Side-chain substitutions in a nanobody designed against ribosomal protein uL18

The target was protein uL18 of the large ribosomal subunit of Acholeplasma laidlawii: MINKKSSNETRQKRHLRIRKHVIGTPDRPRLNVFRSNTAIYVQIINDETHNTLTSANTKELKVGANIEGAAALGKAVAEQALKLGITKVVFDRGGYLYHGRIKALADAARAAGLEF

The starting binder was a nanobody of 125 residues: QVQLQESGGGLVQAGGSLRLSCAASGRTDSTKVYGWFRQAPGKEREFVATITSSGSFTYYTDSVKGRFTISRDNAKNTVYLQMNSLKPDDTAVYYCAAKVRPGRPVEEVNAYNYWGQGTQVTVSS

Backbone model:
Amino acid sequence: MINKKSSNETRQKRHLRIRKHVIGTPDRPRLNVFRSNTAIYVQIINDETHNTLTSANTKELKVGANIEGAAALGKAVAEQALKLGITKVVFDRGGYLYHGRIKALADAARAAGLEF
Amino acid sequence: QVQLQESGGGLVQAGGSLRLSCAASGRTDSTKVYGWFRQAPGKEREFVATITSSGSFTYYTDSVKGRFTISRDNAKNTVYLQMNSLKPDDTAVYYCAAKVRPGRPVEEVNAYNYWGQGTQVTVSS
């Protein structure tokens, strides 16, 4: 019997596959992206200690969950990371496709000086 | 195993400019960021500016923003601090520092693993 899955369940399944190969370390923590209905969230995570090193979201920045807001978010989290001496990350696109808002976030983070 | 040597300090009139240099040598490939700190007589060493090893990110303490510029020449493995519009309050020994590990904020003295010997900057009124 084949059950139809929601788009969120399909995304979560992709994310589990990504997580098998995307692991954050203290020297190269994981930059993770999640989208809710109204906001975009990012965290930088040390998977060895299970600690969030820093985080940001579009609501705190008072920007929209759109391409422009995603770029602002990418810049903000990259600057926060760099102020902690975190210069390299492994990017975890969260099971989302790499375009639109996710791409804008990543491009802005790279432009701000974060390497991945 | 990183060695840092500052140069370019001296006496300058208020409103003047000075460029400090920090030559880095040894095993510099593990360095994440370089920083400039300063210490006035009787005061603790304080953060001035930082730059990533790639040169792509810079960060400054508020009192020097718009007046000081940190930069890096990768070919010469040298970090610079261009200091403009100098004030008597900028008088201090300036230290170059290198941070090889992430984690602690770049403003913290204890975040840096290697230090130069310092160069004196004196700003007369």

The site centred on the end of a target helix, at Leu82, Lys83 and Leu84, and the following loop of Gly85, Ile86 and Thr87. From the nanobody's CDR2, Thr52 lay against target Thr87, Phe57 against Leu82 and Tyr59 against Lys83. From CDR3, Pro102 touched Ile86 and Pro105 touched Leu84, while Gly103 and Val106 formed main-chain hydrogen bonds with Leu84 and Lys83, respectively. Residues are numbered sequentially along each chain, not by an antibody scheme.

All structures and changes in binding described here were computed, and none was measured. Each mutant was built from and compared with the reference, meaning the best design up to that point.

The substitution Pro102Ile made predicted binding stronger. Proline at this CDR3 position had reached only target Ile86, whereas isoleucine also met Pro29 and Gly85. Its branched hydrocarbon side chain probably covered more of the nonpolar patch where these two target loops adjoin. This mutant became the reference.

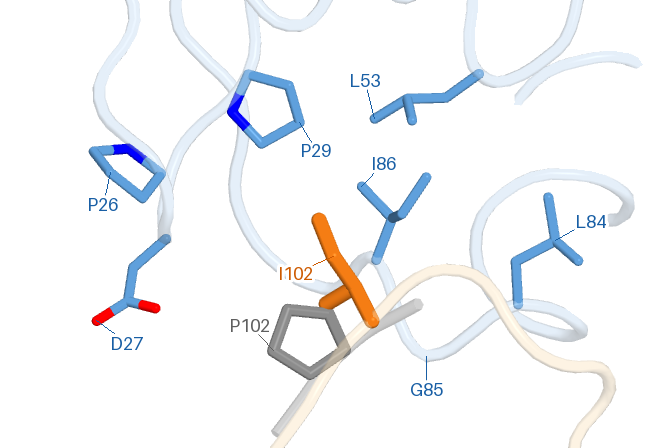
Pro102Ile near target Pro29, Gly85 and Ile86, with the old side chain in gray, the new one in orange and target residues in blue. These views use one predicted model apiece and draw its polar contacts as dashes; the text goes by what most predictions agree on, which may be fewer bonds.

With Phe57Arg and Pro105Ser together, predicted affinity fell sharply, and no reliable complex could be modelled. In the reference, Phe57 rested against target Leu82 and Lys83, and Pro105 against Leu84. Both substitutions put polar groups where nonpolar rings had met the helix, a plausible cause of the loss, although their effects could not be separated.

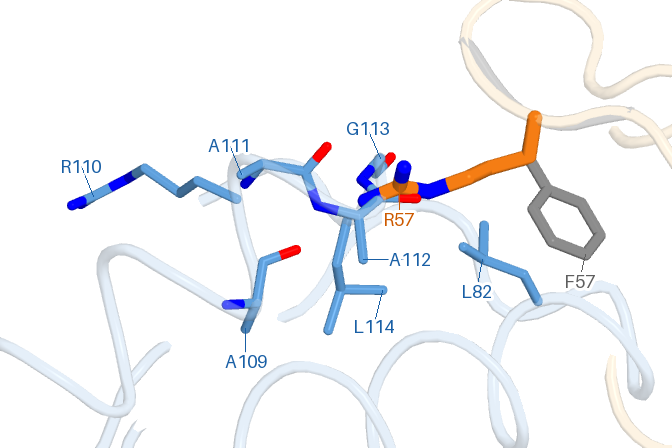
Phe57Arg laid onto the reference pose, near target Leu82 and residues Ala109 to Leu114.

Combining Phe57Thr with Gly103Ala also sent computed binding far down and left the binder's placement uncertain. Threonine was probably too short to cover target Leu82 and Lys83 as the ring had. Alanine added a methyl group at the residue whose backbone bonded to Leu84. Either change could have been responsible.

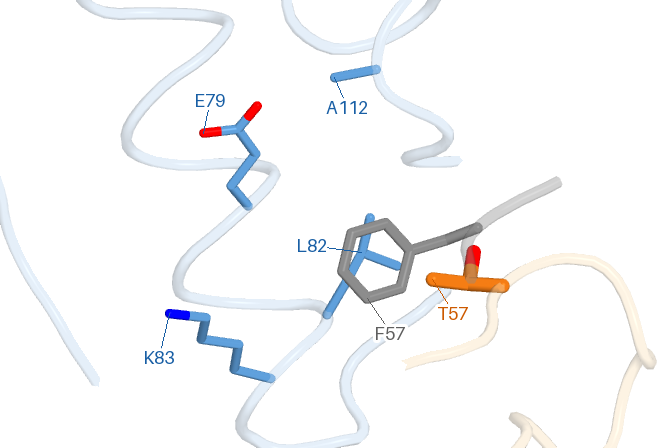
Phe57Thr beside target Glu79, Leu82, Lys83 and Ala112.

Ser56Gln, in CDR2, left predicted affinity essentially unchanged. The serine had formed a hydrogen bond with the backbone of target Gly113, and the longer glutamine simply lay against that residue. The bond apparently mattered little, or the new contact made up for it. The reference kept its serine.

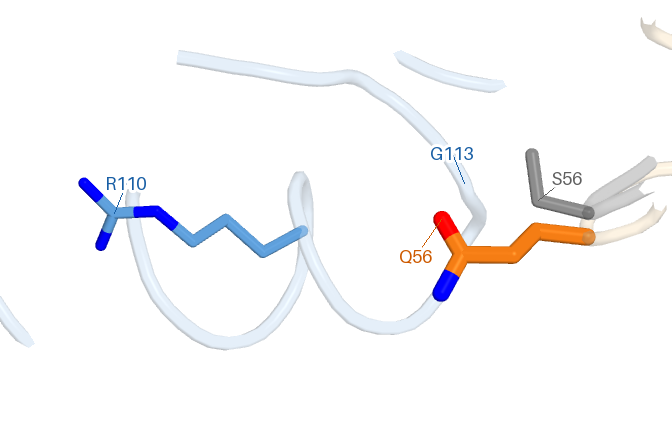
Ser56Gln near target Arg110 and Gly113.

For the mutant carrying Ser54Gly and Ile102Pro, predicted binding was weaker. Glycine could not replace the hydrogen bond from Ser54 to target Glu115, and the bond from neighbouring Ser56 to Gly113 disappeared too. Proline again touched Ile86 but not Pro29 or Gly85. Since this reversed an earlier gain, the proline may have been enough to explain the decline.

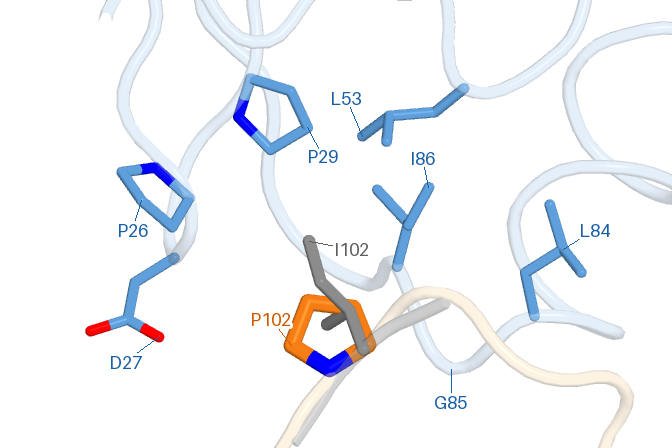
Ile102Pro near target Pro29, Gly85 and Ile86.

Arg104Met and Val106Tyr, both in CDR3, lowered predicted affinity greatly, and the model gave no dependable binding position. Arg104 had only grazed target Lys83 and Leu84, whereas Val106 had both leaned on Lys83 and bonded to its backbone. The bulky tyrosine was therefore the likelier cause, though the pair did not establish this.

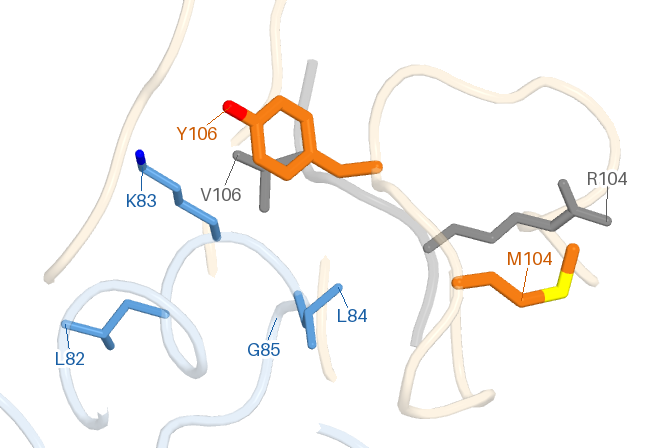
Val106Tyr and Arg104Met beside target residues Leu82 to Gly85.

Computed binding went up with Lys99Met and Val106Ile. Methionine, like the lysine before it, made only glancing contact with target Leu84 and Gly85. Isoleucine kept the valine's backbone bond and packing with Lys83, and binder Lys32 in CDR1 came into contact with target Asp27. Removing a charge near Leu84 or adding a carbon beside Lys83 might have helped, but the contacts did not show which. Both substitutions were carried into the new reference.

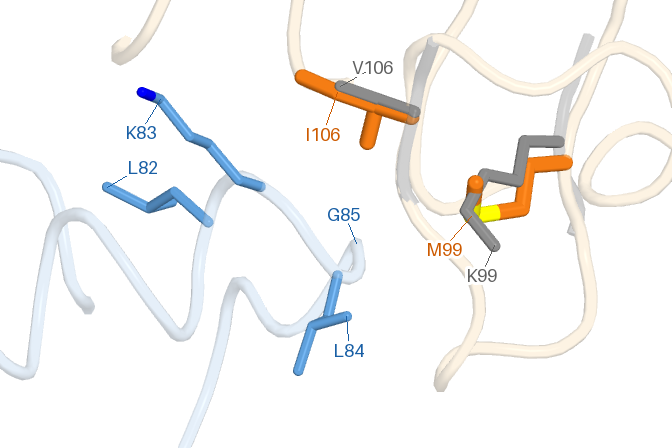
Val106Ile and Lys99Met near target Lys83, Leu84 and Gly85.

Gly103Ala on its own made predicted binding much weaker, with no trustworthy model of the complex. Glycine can adopt backbone angles that are unfavourable for other residues, and the loop may have relied on this freedom to form its hydrogen bond with target Leu84. The result suggested that alanine could also have accounted for the earlier loss with Phe57Thr.

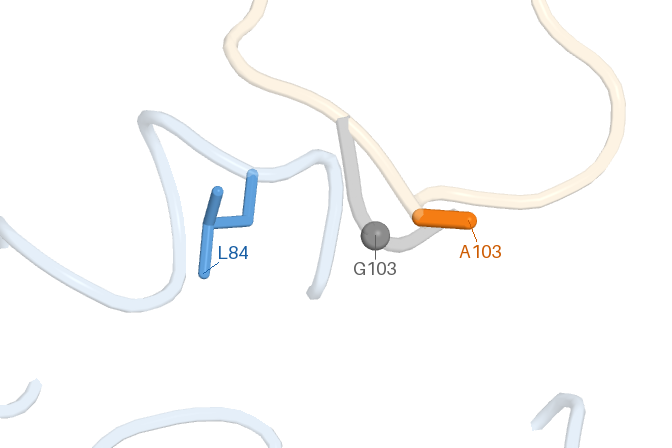
Gly103Ala laid onto the reference pose, next to target Leu84.

After the single substitution Ile106Asp, predicted affinity dropped steeply and the binder had no well-defined placement. An acidic residue might seem a good partner for target Lys83, but isoleucine had engaged that residue through packing and a backbone bond. A lysine's side chain is largely hydrocarbon, and a short, charged aspartate was probably a poor match for that part of it.

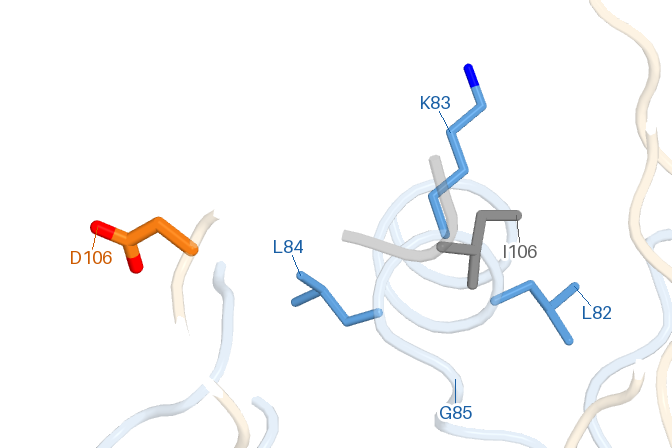
Ile106Asp laid onto the reference pose, beside target Lys83 and Leu84.

The pair Tyr59Asp and Ile106Pro brought computed binding down heavily, again without a credible complex. Both original residues had lain against target Lys83. Aspartate removed the aromatic surface at position 59, and proline, which lacks an amide hydrogen, could have disrupted the backbone bond at position 106. Their shares of the loss were unknown.

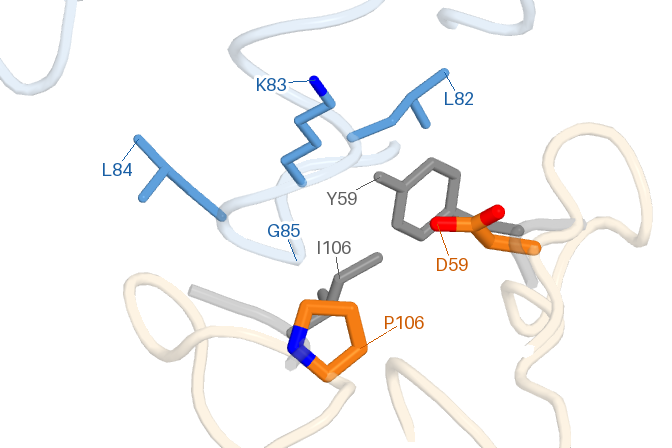
Ile106Pro and Tyr59Asp near target residues Leu82 to Gly85.

Predicted binding stayed about level with Thr52Tyr. Threonine had touched only target Thr87, while tyrosine also reached Leu82 and formed a hydrogen bond with its backbone. The binder shifted, bringing Phe57 against target Glu79 and giving Gly103 a main-chain bond with Gly85. However, Lys32 lost Asp27, and Ser54 and Ser56 lost their bonds to Glu115 and Gly113. Gains and losses seemed to cancel, and the reference was retained.

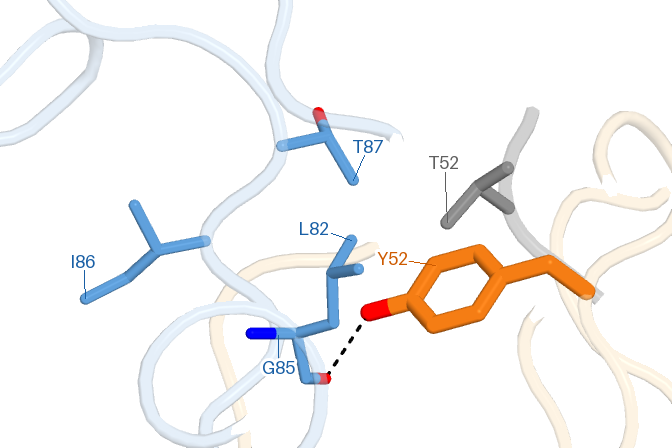
Thr52Tyr among target Leu82, Gly85, Ile86 and Thr87.

When Thr52His was combined with Ser54Ala, predicted affinity rose. Histidine formed hydrogen bonds with the backbone of target Leu82 and with Thr87, and fitted against Leu82 and Gly85. Binder Val33 also came to rest on Gly85. Alanine gave up the bond to Glu115, only brushing that residue, Thr87 and Lys88, and Ser56 lost its bond to Gly113. A compact ring with two polar nitrogens appeared well suited to bridging helix and loop, although histidine was not tested alone. This double mutant became the reference.

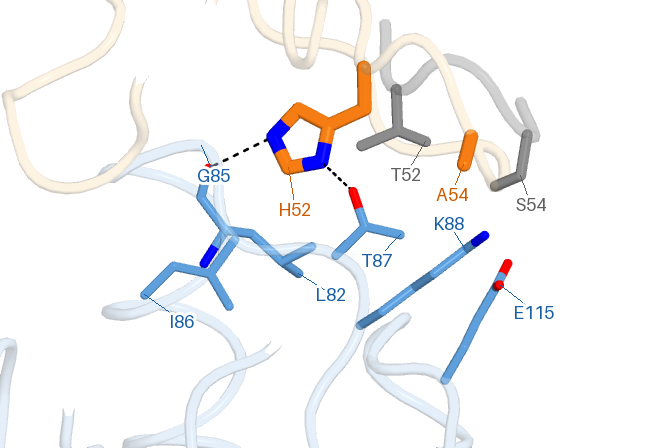
Thr52His and Ser54Ala near target Leu82, Gly85, Thr87 and Glu115.

Introducing Tyr59Trp and Gly103Phe weakened predicted binding. Tryptophan lay against target Lys83 as tyrosine had. Phenylalanine spread across Asp27, Pro29, Leu84, Gly85 and Ile86, and the backbone bond with Leu84 passed to binder Arg104. Meanwhile Ile102 lost Pro29 and Gly85, and Val33 lost Gly85, so the ring seemed to displace existing contacts. Unlike the alanine mutants, this one still gave a defined complex, perhaps because the new packing partly compensated for losing glycine.

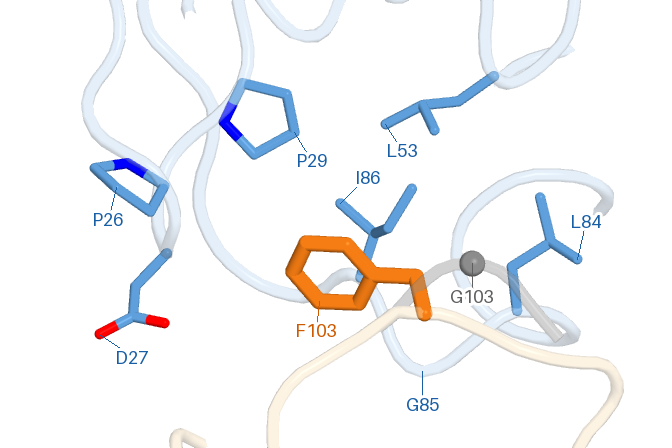
Gly103Phe near target Asp27, Pro29, Leu84, Gly85 and Ile86.

Lys32His with Ile106Trp produced a large fall in predicted affinity, and no convincing complex emerged. In this reference, Lys32 formed a salt bridge with target Asp27, and Ile106 touched Leu84 as well as Lys83. A shorter, mostly uncharged histidine was unlikely to keep the bridge, and tryptophan may have been too large to sit against the helix. Either could have been decisive.

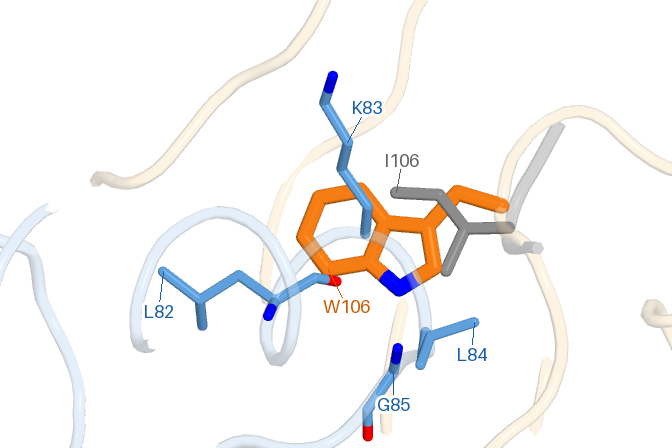
Ile106Trp beside target Lys83 and Leu84.

In the mutant with Lys32Tyr and His52Ser, computed binding went down markedly. Tyrosine made no lasting contact with the target, so the salt bridge to Asp27 was gone. Serine touched Thr87 but lacked the histidine's hydrogen bonds and its reach to Leu82 and Gly85. Binder Ile102 also lost Pro29, and a new bond from Ser56 to target Glu115 evidently did not compensate.

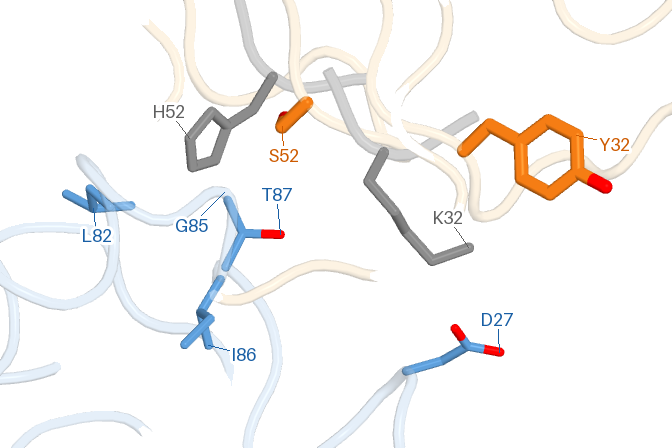
His52Ser and Lys32Tyr with target Asp27, Leu82, Gly85 and Thr87.

Ile102Phe together with Ile106Val gave weaker predicted binding. Phenylalanine kept the isoleucine's contacts and extended to target Pro26, Asp27 and Leu53, and binder Phe57 gained contact with Lys83. Valine held on to Lys83 but no longer reached Leu84. That loss, or an awkward fit of the ring near the charged Asp27, may have outweighed the wider coverage. The reference was unchanged.

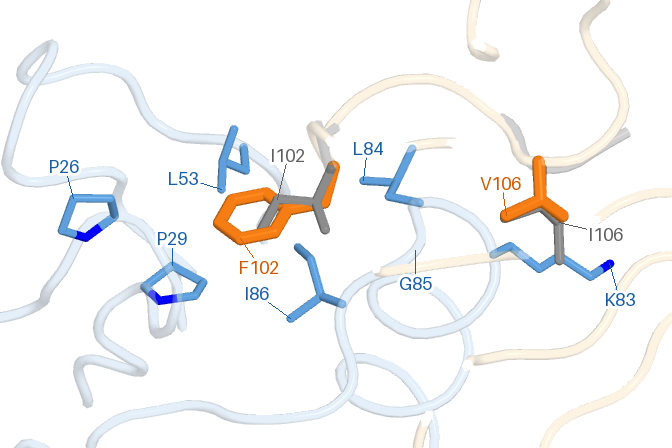
Ile102Phe and Ile106Val near target Pro26, Pro29, Leu53, Lys83 and Leu84.

The best design overall carried Thr52His, Ser54Ala, Lys99Met, Pro102Ile and Val106Ile. Its interface was modelled with confidence, and its predicted binding was far stronger than that of the starting nanobody. Its sequence was: QVQLQESGGGLVQAGGSLRLSCAASGRTDSTKVYGWFRQAPGKEREFVATIHSAGSFTYYTDSVKGRFTISRDNAKNTVYLQMNSLKPDDTAVYYCAAMVRIGRPIEEVNAYNYWGQGTQVTVSS

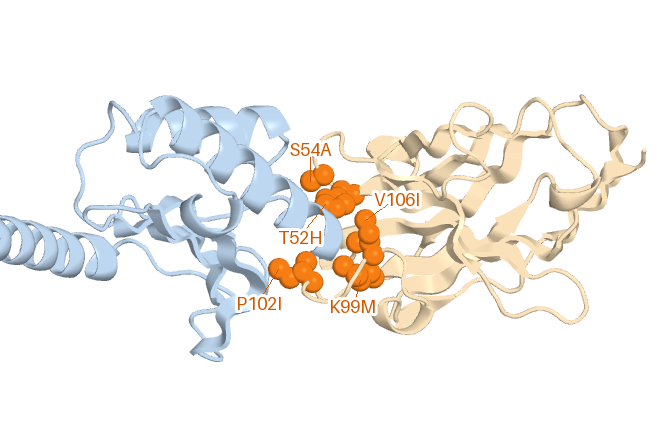
The final complex, with the target in pale blue, the binder in pale orange and side chains that differ from the start as orange spheres.

For this target, the predictions favoured a binder that covered the helix end with nonpolar side chains while bonding to its backbone. In CDR3, this meant isoleucine at 102 against target Pro29, Gly85 and Ile86, glycine at 103 bonding to Leu84, and a medium-sized branched residue at 106 against Lys83. The best design also retained Phe57, Tyr59 and Pro105 against the helix, though none was varied alone. Polar contacts appeared most useful from His52 to target Leu82 and Thr87 and from Lys32 to Asp27, whereas the bonds from serines 54 and 56 were dispensable.

The predictions argued most directly against alanine at 103 and aspartate at 106. Paired substitutions also cautioned against aromatic residues at 102, 103 or 106, proline at 106, polar replacements at 57, 59 or 105, and giving up Lys32 or His52. Larger side chains that touched more of the target did not reliably raise predicted affinity, and the favoured changes were those that added contact while preserving the backbone bonds to Lys83 and Leu84.